Side-chain changes in an antibody Fv designed against a bacterial nucleotidyl transferase domain protein

The site on this target, a bacterial polymerase nucleotidyl transferase domain-containing protein, posed a problem of mixed chemistry. Lysines, glutamates and a glutamine lay among hydrophobic side chains on a largely helical surface, so covering the nonpolar patches also meant taking water away from polar groups. All structures and binding outcomes described here came from computation, and none was measured.

Target sequence: MNKKVEIKQIAELIKEKLLINSIFLFGSYAYGNPDSDSDIDLCVVTNDEKRKLDIIREIRKLVMPFIKEPLDLLVYKVDEFNSRAAIKSTLEYKIKNEGILL

Starting Fv: VH: EVKLLESGGGLVKPGGSLKLSCTASGIMYVVVDMSWVRQIPEKRLEWVASIDVNGETQYPDSVAGRFTISRDNVRNILYLQMSSLRSEDTALYYCARGFLLMYWGQGTLVTVSS VL: DIVMTQAAFSNPVTLGTSASISCRSTKSLVYSNGNVFFYWYLQKPGQSPQLLIYQNSFRASGVPNRFSSSGSGTDFTLRISRVEAEDVGVYYCAQAVDEPRTFGGGTKLEIK

Predicted complex (target, then binder):
């Protein structure tokens, strides 16, 4: 219950600070049975022209004060995400079709 | 700069209906949660509706069944359909952006009076 | 519903001194991992509310560092160091632990 509120707040902060197309929750918090050691798995699809590593660093700095769990963060440019998600065998296809949009 | 503008307020008799709109402009490239919050002048704020990124809606018991929040993500418009209005619904109605209620409009006044 | 209680008025303050505004909740606002679902909003005269502090700890963008919030469980305090004239307004606390989300009644900050 409160974990979903926390994750929603984190996603909103990312959306307010960066040029974001979409954010998905995936992994055990989205479709599994998370435990106390489970990662929070976020997939961020961005319109920003900065290098992905710079975007990853900005997101981690922004959210680390709020997250107690390990964060697994994937960052994609929009065209990259869309082309990979069009292929049924990819992780990106699963994220797009089974993940929770935040 | 994000700007929110409410409209559609006015005077209505008890039992009547009114539809509020909120237009959003500025850096609004991504869908987020949206809410309606009302305020009786110099009194408390009361959350009255929210809609999340997936279109799921929530209402407090005070307005459940009478108010309906909806949105048009293409036109970037938020709506509040109010029906069966009561005098206690008289308030300034704000739309607010995000779960954190980070951005607020200027409000539109709804007066329910016999 | 979680009831949030504030006094309607603070003691009037002299510019440049500190002010404190208290808020109490009927239920603990602390999540099991220690995060706090507690928020402060300011409504300046003639304006809409604005977010000041979220999760009891973090200032919203553009909020000066003279604003801070402390407390735990059910008792929370907003502190404003070196009060300026622009700080005049009504301060609302809020919770997001349970539905419906609820606000305190607001505390008006006045300058002597």
């Amino acid at each position: 219950m409160n974990k979903k509120v926390e994750i929603k707040q984190i996603a909103e902060l990312i959306k307010e600070k960066l040029l974001i197309n979409s954010i998905f929750l995936f992994g055990s918090y989205a479709y599994g049975n998370p435990d106390s050691d489970s990662d929070i798995d976020l997939c961020v699809v961005t319109n920003d022209e900065k290098r992905k590593l710079d975007i990853i660093r900005e997101i981690r700095k922004l959210v680390m004060p709020f997250i107690k769990e390990p964060l697994d963060l994937l960052v994609y440019k929009v065209d990259e995400f869309n082309s990979r998600a069009a292929i049924k065998s990819t992780l990106e296809y699963k994220i797009k079709n089974e993940g929770i949009l935040l | 700069e994000v700007k929110l503008l409410e409209s559609g307020g006015g005077l209505v008799k008890p039992g009547g209906s009114l539809k509020l709109s909120c237009t959003a402009s500025g850096i609004m490239y991504v869908v987020v949660d949206m809410s309606w919050v009302r305020q009786i002048p110099e009194k408390r704020l009361e959350w009255v509706a929210s809609i999340d990124v997936n279109g799921e809606t929530q209402y407090p018991d005070s307005v459940a069944g009478r108010f309906t929040i909806s949105r048009d993500n293409v036109r970037n418009i938020l709506y509040l359909q109010m029906s069966s209005l009561r005098s206690e619904d008289t308030a300034l109605y704000y739309c607010a952006r995000g779960f954190l209620l980070m951005y607020w409009g200027q409000g539109t006044l709804v007066t329910v009076s016999s | 519903d979680i009831v949030m209680t504030q006094a309607a008025f603070s003691n009037p303050v002299t510019l440049g001194t500190s002010a404190s505004i208290s808020c109490r909740s009927t239920k603990s606002l602390v999540y099991s991992n220690g995060n706090v679902f507690f928020y402060w909003y300011l409504q300046k005269p003639g304006q809409s509310p604005q977010l000041l502090i979220y999760q009891n700890s973090f200032r919203a963008s553009g909020v000066p560092n003279r604003f801070s919030s402390s407390g735990s469980g059910t008792d929370f305090t907003l502190r404003i160091s070196r009060v300026e004239a622009e700080d005049v307004g009504v301060y609302y606390c809020a919770q997001a632990v349970d539905e419906p989300r609820t606000f305190g009644g607001g505390t008006k900050l006045e300058i002597k």

Numbering is sequential along each chain. Binder residues carry the prefix VH or VL, and unprefixed residues belong to the target. Initially, CDR-H3 lay against the target's first helix, CDR-H2 reached its C-terminus, and the VL loops spanned the N-terminus and the region around F66. Each step applied script-chosen changes to the best design so far, called the reference.

(1) VH V53M, VH F99K and VL S61E together scored far below the starting design, which remained the reference. VH F99, in CDR-H3, had rested against V5, K8 and Q9, and VH V53 against L101 and L102, while VL S61 only grazed K17. The variant could not be placed reliably. One plausible cost was the replacement of an aromatic ring by a positive charge beside K8.

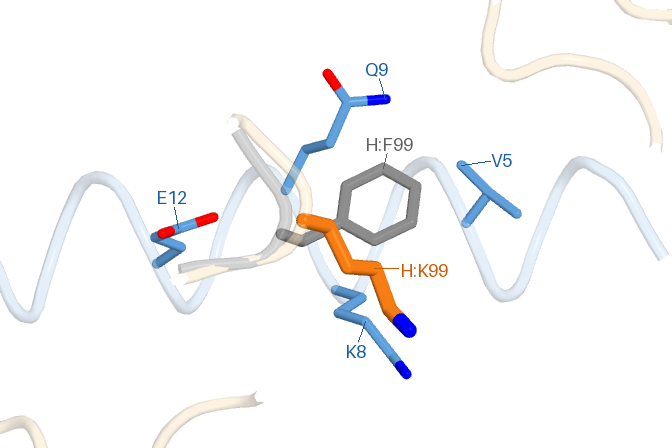
VH F99K overlaid on the earlier pose near V5, K8, Q9 and E12, with the old side chain gray, the new one orange and target residues blue. Here and below, any dashes link polar atoms that lie close in one sampled model; the discussion ignores those that don't recur across predictions.

(2) The combination of VH V53I with VL N33D, VL Y39W and VL S61M greatly underperformed in silico and was discarded. In CDR-L1, VL N33 had hydrogen-bonded to E6, and VL Y39 to Q9. No dependable pose emerged, but aspartate may have repelled E6, and tryptophan lacked the hydroxyl of tyrosine.

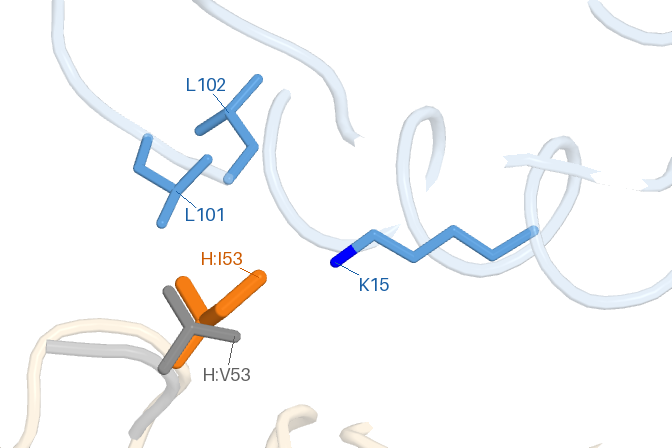
VH V53I overlaid on the earlier pose beside K15, L101 and L102.

(3) VH D52E, VH N54S and VL A60F outperformed the starting design in silico, giving a new reference. In CDR-H2, VH D52 had scarcely reached K8, whereas glutamate, one methylene longer, formed a salt bridge with it. VH S54 gave up the asparagine's hydrogen bond to the L101 backbone, and VL F60 brushed L13. Nearby, VH M28 gained contact with L19, and VH V32 with E12. The salt bridge was a likely contributor, although no change was tested alone.

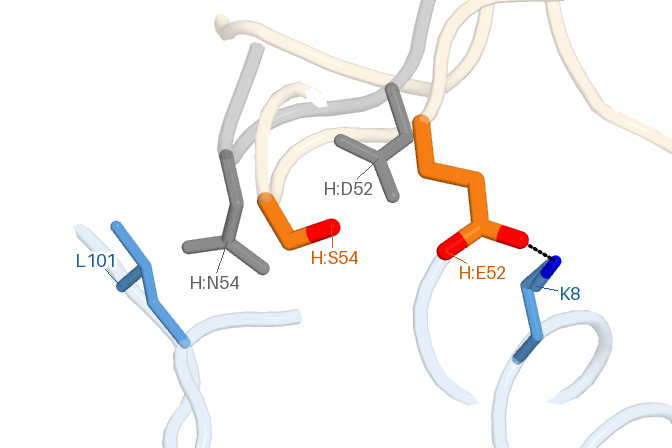
VH D52E and VH N54S with target K8 and L101.

(4) A variant carrying VH L100Y, VH Y103I, VL F37G and VL F58Y was computed to be highly unfavorable and was not retained. VH L100 had fitted against Q9 and L13, VL F37 against N2 and V5, and VL F58 against P65 and F66. The new geometry was uncertain. Tyrosine may have crowded CDR-H3 against the helix, while glycine removed the ring that had covered V5.

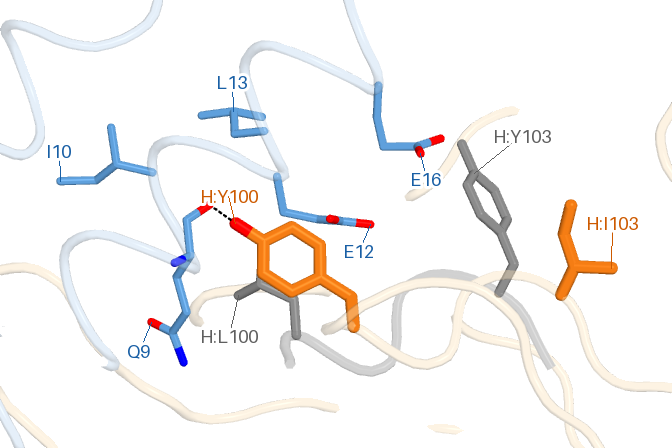
VH L100Y and VH Y103I near Q9, E12, L13 and E16.

(5) With VH L100M, VL N33H and VL Y39I, the design scored far below the reference, which stood. Methionine still touched Q9 and L13, but the backbone hydrogen bond from that position to E12 disappeared. Isoleucine could not replace the hydrogen bond from VL Y39 to Q9, and histidine only skimmed K68 and E69. Leaving polar groups on the helix without partners offered a reasonable explanation.

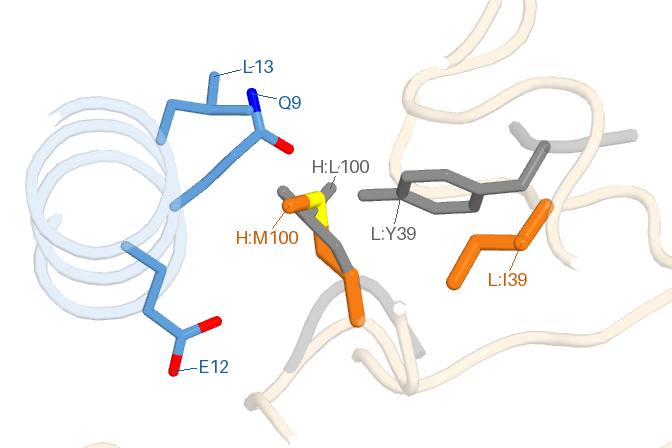
VH L100M and VL Y39I beside Q9, E12 and L13.

(6) VH R97N, VH F99L and VL N33I underperformed by a wide margin in silico and were dropped. Shortening VH R97 removed its salt bridge to E16. VH L99 kept the contacts with V5 and Q9 and the backbone bond to E12 but no longer covered K8, and VL I33 hardly met K68. Hydrogen bonds gained elsewhere, to E16 and the K3 backbone, apparently did not compensate.

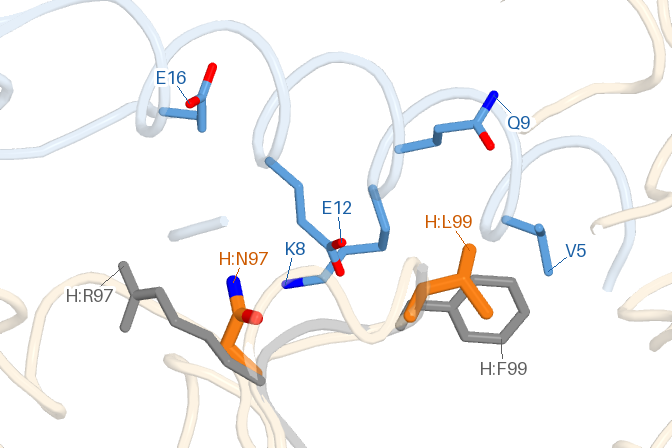
VH F99L and VH R97N with V5, K8, Q9, E12 and E16.

(7) Introducing VH V32I, VH E52R, VH L100G and VL Y39H was computed to be strongly unfavorable, leaving the reference in place. No convincing complex was obtained. Arginine reversed the charge that had paired with K8, so repulsion was a natural suspect. Glycine also removed the side chain lying on Q9 and L13 and may have loosened CDR-H3.

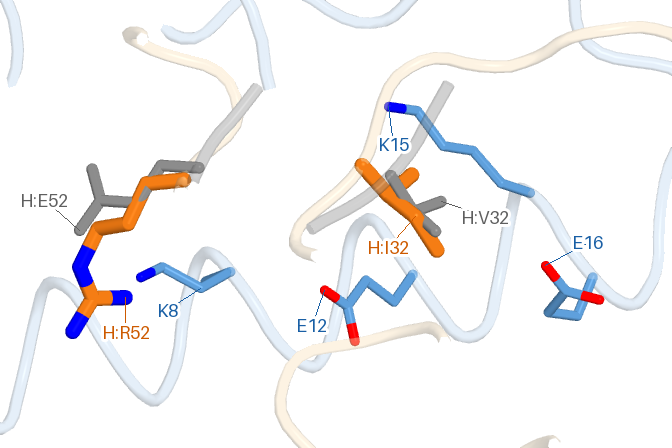
VH V32I and VH E52R superimposed on the earlier pose near K8, E12, K15 and E16.

(8) VH G98P, VH F99Q, VL Y31T and VL F60P scored far below the reference and were set aside. VH G98 had lain at the edge of E12, next to the backbone bond made by VH F99, and VL Y31 had rested on N2. The model gave no trustworthy placement. Proline could have distorted the CDR-H3 backbone, though three aromatic rings were removed at the same time.

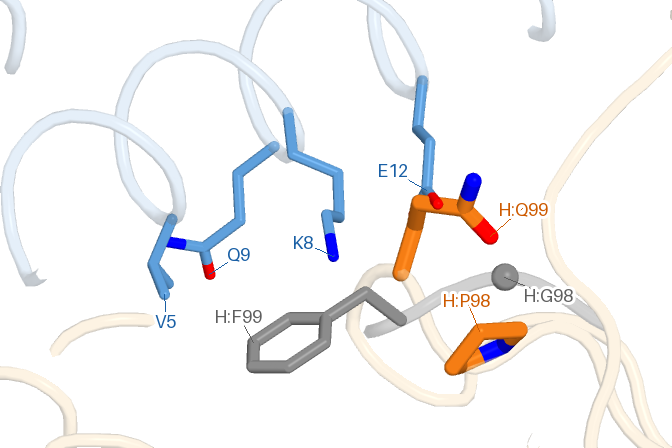
VH F99Q and VH G98P superimposed on the earlier pose near V5, K8, Q9 and E12.

(9) The set VH D33E, VH V53P, VL Y31S and VL F58Y was computed to be favorable and became the reference. VH E33, in CDR-H1, kept the salt bridge to K8 without the aspartate's close approach to the like-charged E12. Proline preserved the packing against L101 and L102, serine added a hydrogen bond to E6, and VL Y58 retained F66 while releasing P65. Elsewhere, VH L100 and VH M102 settled against E12, and VH Y103 bonded to E16. Reduced repulsion and better polar pairing may both have helped.

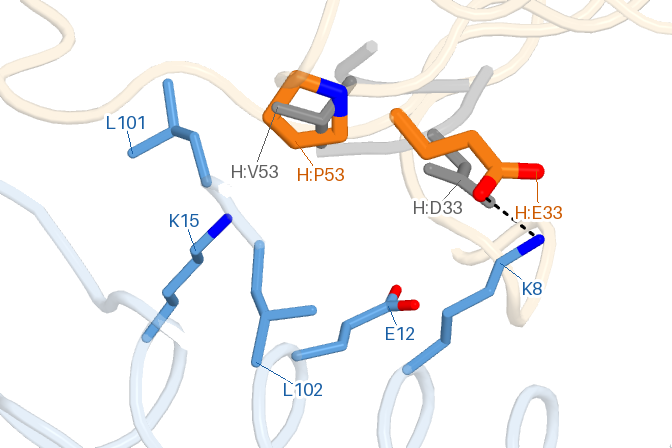
VH V53P and VH D33E with K8, E12, L101 and L102.

(10) VH L100I, VL N33D and VL F37S heavily underperformed the new reference in silico and were not kept. VL N33 had hydrogen-bonded to E6, VL F37 had covered V5 and E6, and VH L100 had lain on Q9 and E12. As in step 2, a variant with aspartate near E6 lacked a reliable pose. This was consistent with repulsion, but the lost ring or the branching of isoleucine could also have mattered.

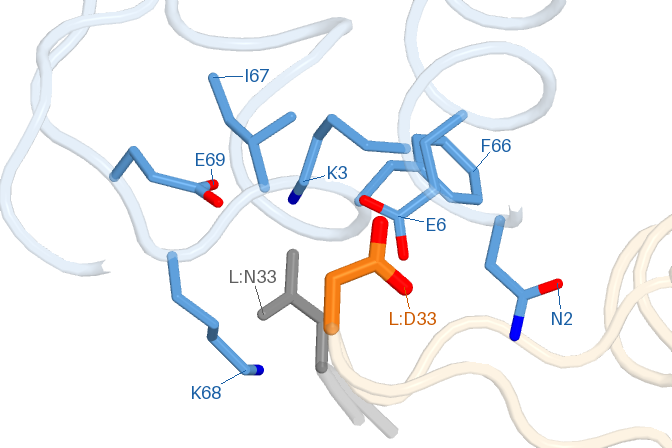
VL N33D overlaid on the earlier pose among E6, F66, I67, K68 and E69.

(11) Combining VH G98Y, VH L100Y and VH Y103H gave a design that scored far below the reference and was abandoned. This stretch of CDR-H3 had run close to Q9 and E12, with VH Y103 bonded to E16. Two added aromatic rings may have exceeded the space available, although no credible pose was available to confirm crowding.

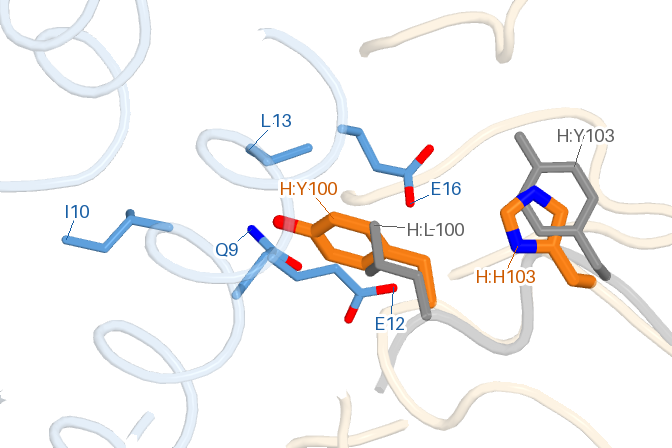
VH L100Y and VH Y103H placed on the earlier pose near Q9, E12, L13 and E16.

(12) VH S54N, VH L100Q and VL A96I scored about level with the reference, which was retained. Glutamine added hydrogen bonds to Q9 and E12 while keeping the leucine's packing and backbone bond, and VH N54 leaned on L101. However, VL Y39 lost its bond to Q9, VH E52 lost packing against K8, and VL R101 brought a like charge near that lysine. VL I96 made no lasting contact. Gains and losses may have cancelled.

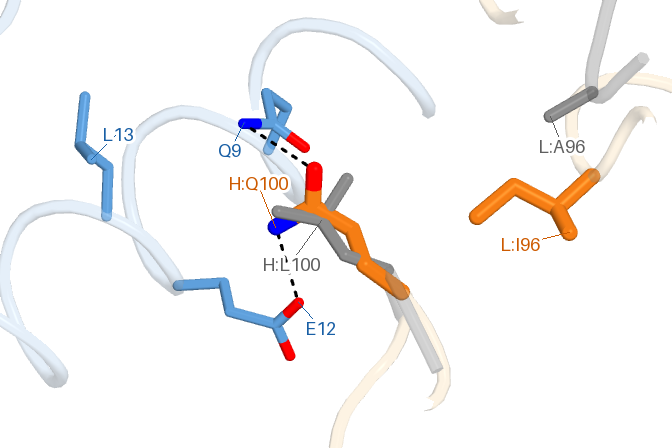
VH L100Q and VL A96I with Q9, E12 and L13.

(13) The changes VH E33Y, VH Y103W and VL N35Q were computed to be very unfavorable and went no further. The original residues had supplied a salt bridge to K8, a hydrogen bond to E16, and hydrogen bonds to E6 and the F66 backbone, respectively. The variant's position was unresolved. Each replacement was larger, and tyrosine removed a charge, so both fit and electrostatics may have suffered.

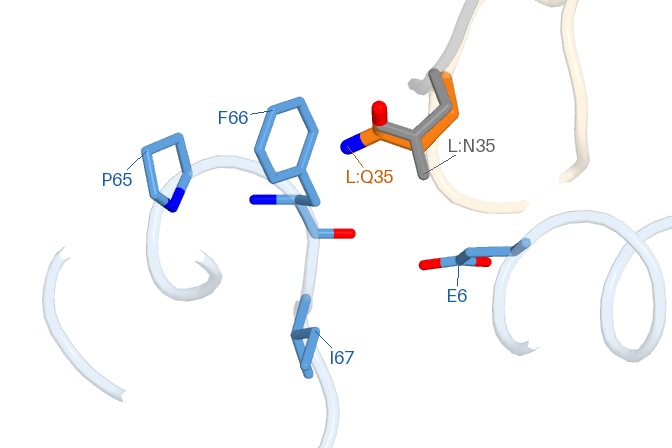
VL N35Q beside E6, P65, F66 and I67.

(14) VH V31W, VH P53E and VL V97L greatly underperformed in silico, so the reference held. VH E53 gained a salt bridge to K15 but lost contact with L101, and packing elsewhere against E6, K8 and E12 diminished. VH W31 kept the backbone bond to K15, and VL L97 merely brushed M1 and N2. The leucine pair probably suited a compact nonpolar partner better than a carboxylate, though the bulky tryptophan could not be excluded as a cause.

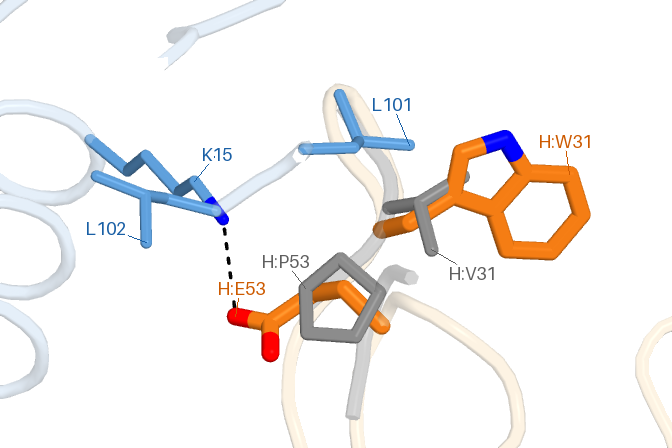
VH P53E and VH V31W near K15, L101 and L102.

(15) With VH M28N, VH V31T and VH L100N, the design scored above the reference and replaced it. VH N100 hydrogen-bonded to Q9 and E12 and preserved its backbone bond to E12. VH T31 kept the backbone bond to K15, and neither residue at VH position 28 engaged the target steadily. The amide, able both to donate and to accept hydrogen bonds, was a plausible but unisolated source of the gain. That gain came despite the loss of the VH R97 and VH Y103 links to E16 and the VL N35 bond to E6.

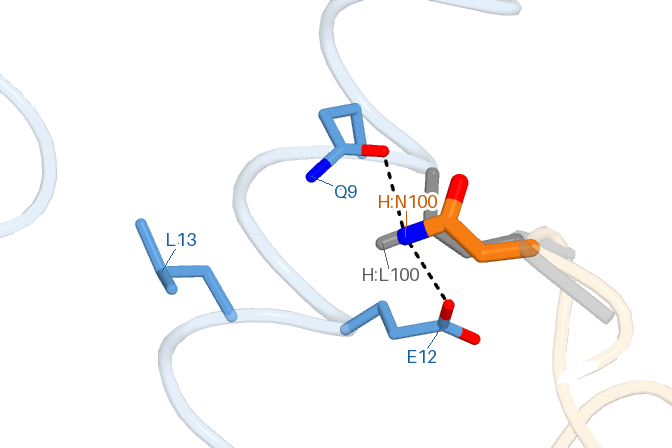
VH L100N with Q9, E12 and L13.

(16) VH M102S, VL F38L and VL V97I were computed to be roughly neutral and were not adopted. Serine surrendered most of the methionine's contact with E12 and E16, and VH N100 lost a hydrogen bond to E12. In possible compensation, VL I97 settled against N2 and VL N35 regained its bond to E6. VL position 38 made no consistent target contact in either form.

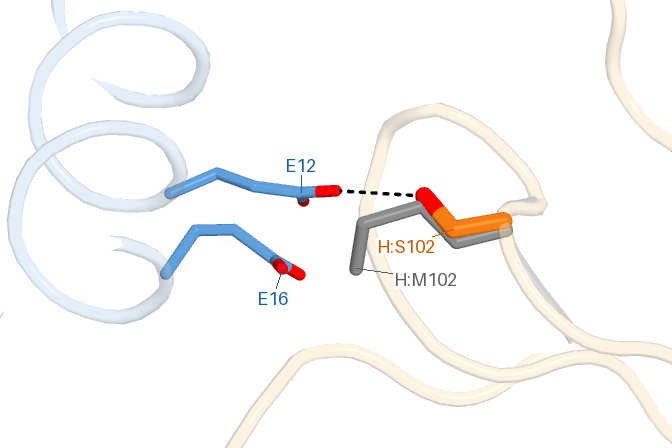
VH M102S beside E12 and E16.

The best design overall was that of step 15, which accumulated the changes of steps 3, 9 and 15. It scored far above the start, and its interface was predicted with confidence.

Final Fv: VH: EVKLLESGGGLVKPGGSLKLSCTASGINYVTVEMSWVRQIPEKRLEWVASIEPSGETQYPDSVAGRFTISRDNVRNILYLQMSSLRSEDTALYYCARGFNLMYWGQGTLVTVSS VL: DIVMTQAAFSNPVTLGTSASISCRSTKSLVSSNGNVFFYWYLQKPGQSPQLLIYQNSYRFSGVPNRFSSSGSGTDFTLRISRVEAEDVGVYYCAQAVDEPRTFGGGTKLEIK

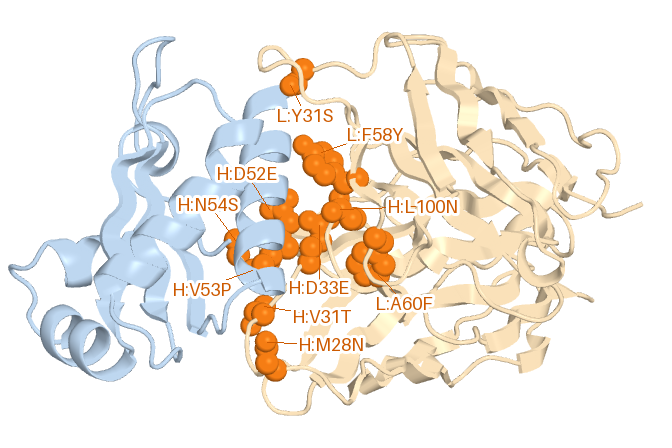
The final complex, with the target pale blue, the binder pale orange and side chains differing from the start as orange spheres.

Taken together, the predictions favored a binder that matched the first helix group by group. Glutamates at VH positions 33 and 52 paired with K8, while VH E52 and VH E56 met K4. The ring of VH F99 covered V5, K8 and Q9, and a short amide at VH position 100 bonded to Q9 and E12, beside the packing of VH M102. Small polar residues, VL S31 and VL N33, served E6, with VL F37 covering V5 and E6. On the flanks, the preferred arrangement placed compact VH P53 on L101 and L102, the VH T31 backbone on K15, and VL N35 and VL Y58 on F66.

The predictions disfavored designs with added positive charge near K8, aspartate near E6, a carboxylate against the terminal leucines, or tyrosine at VH position 100. Every variant that replaced VH F99, VL N33, VL F37 or VL Y39 also fared much worse. Because the changes always came in groups, these preferences for individual positions remained inferences.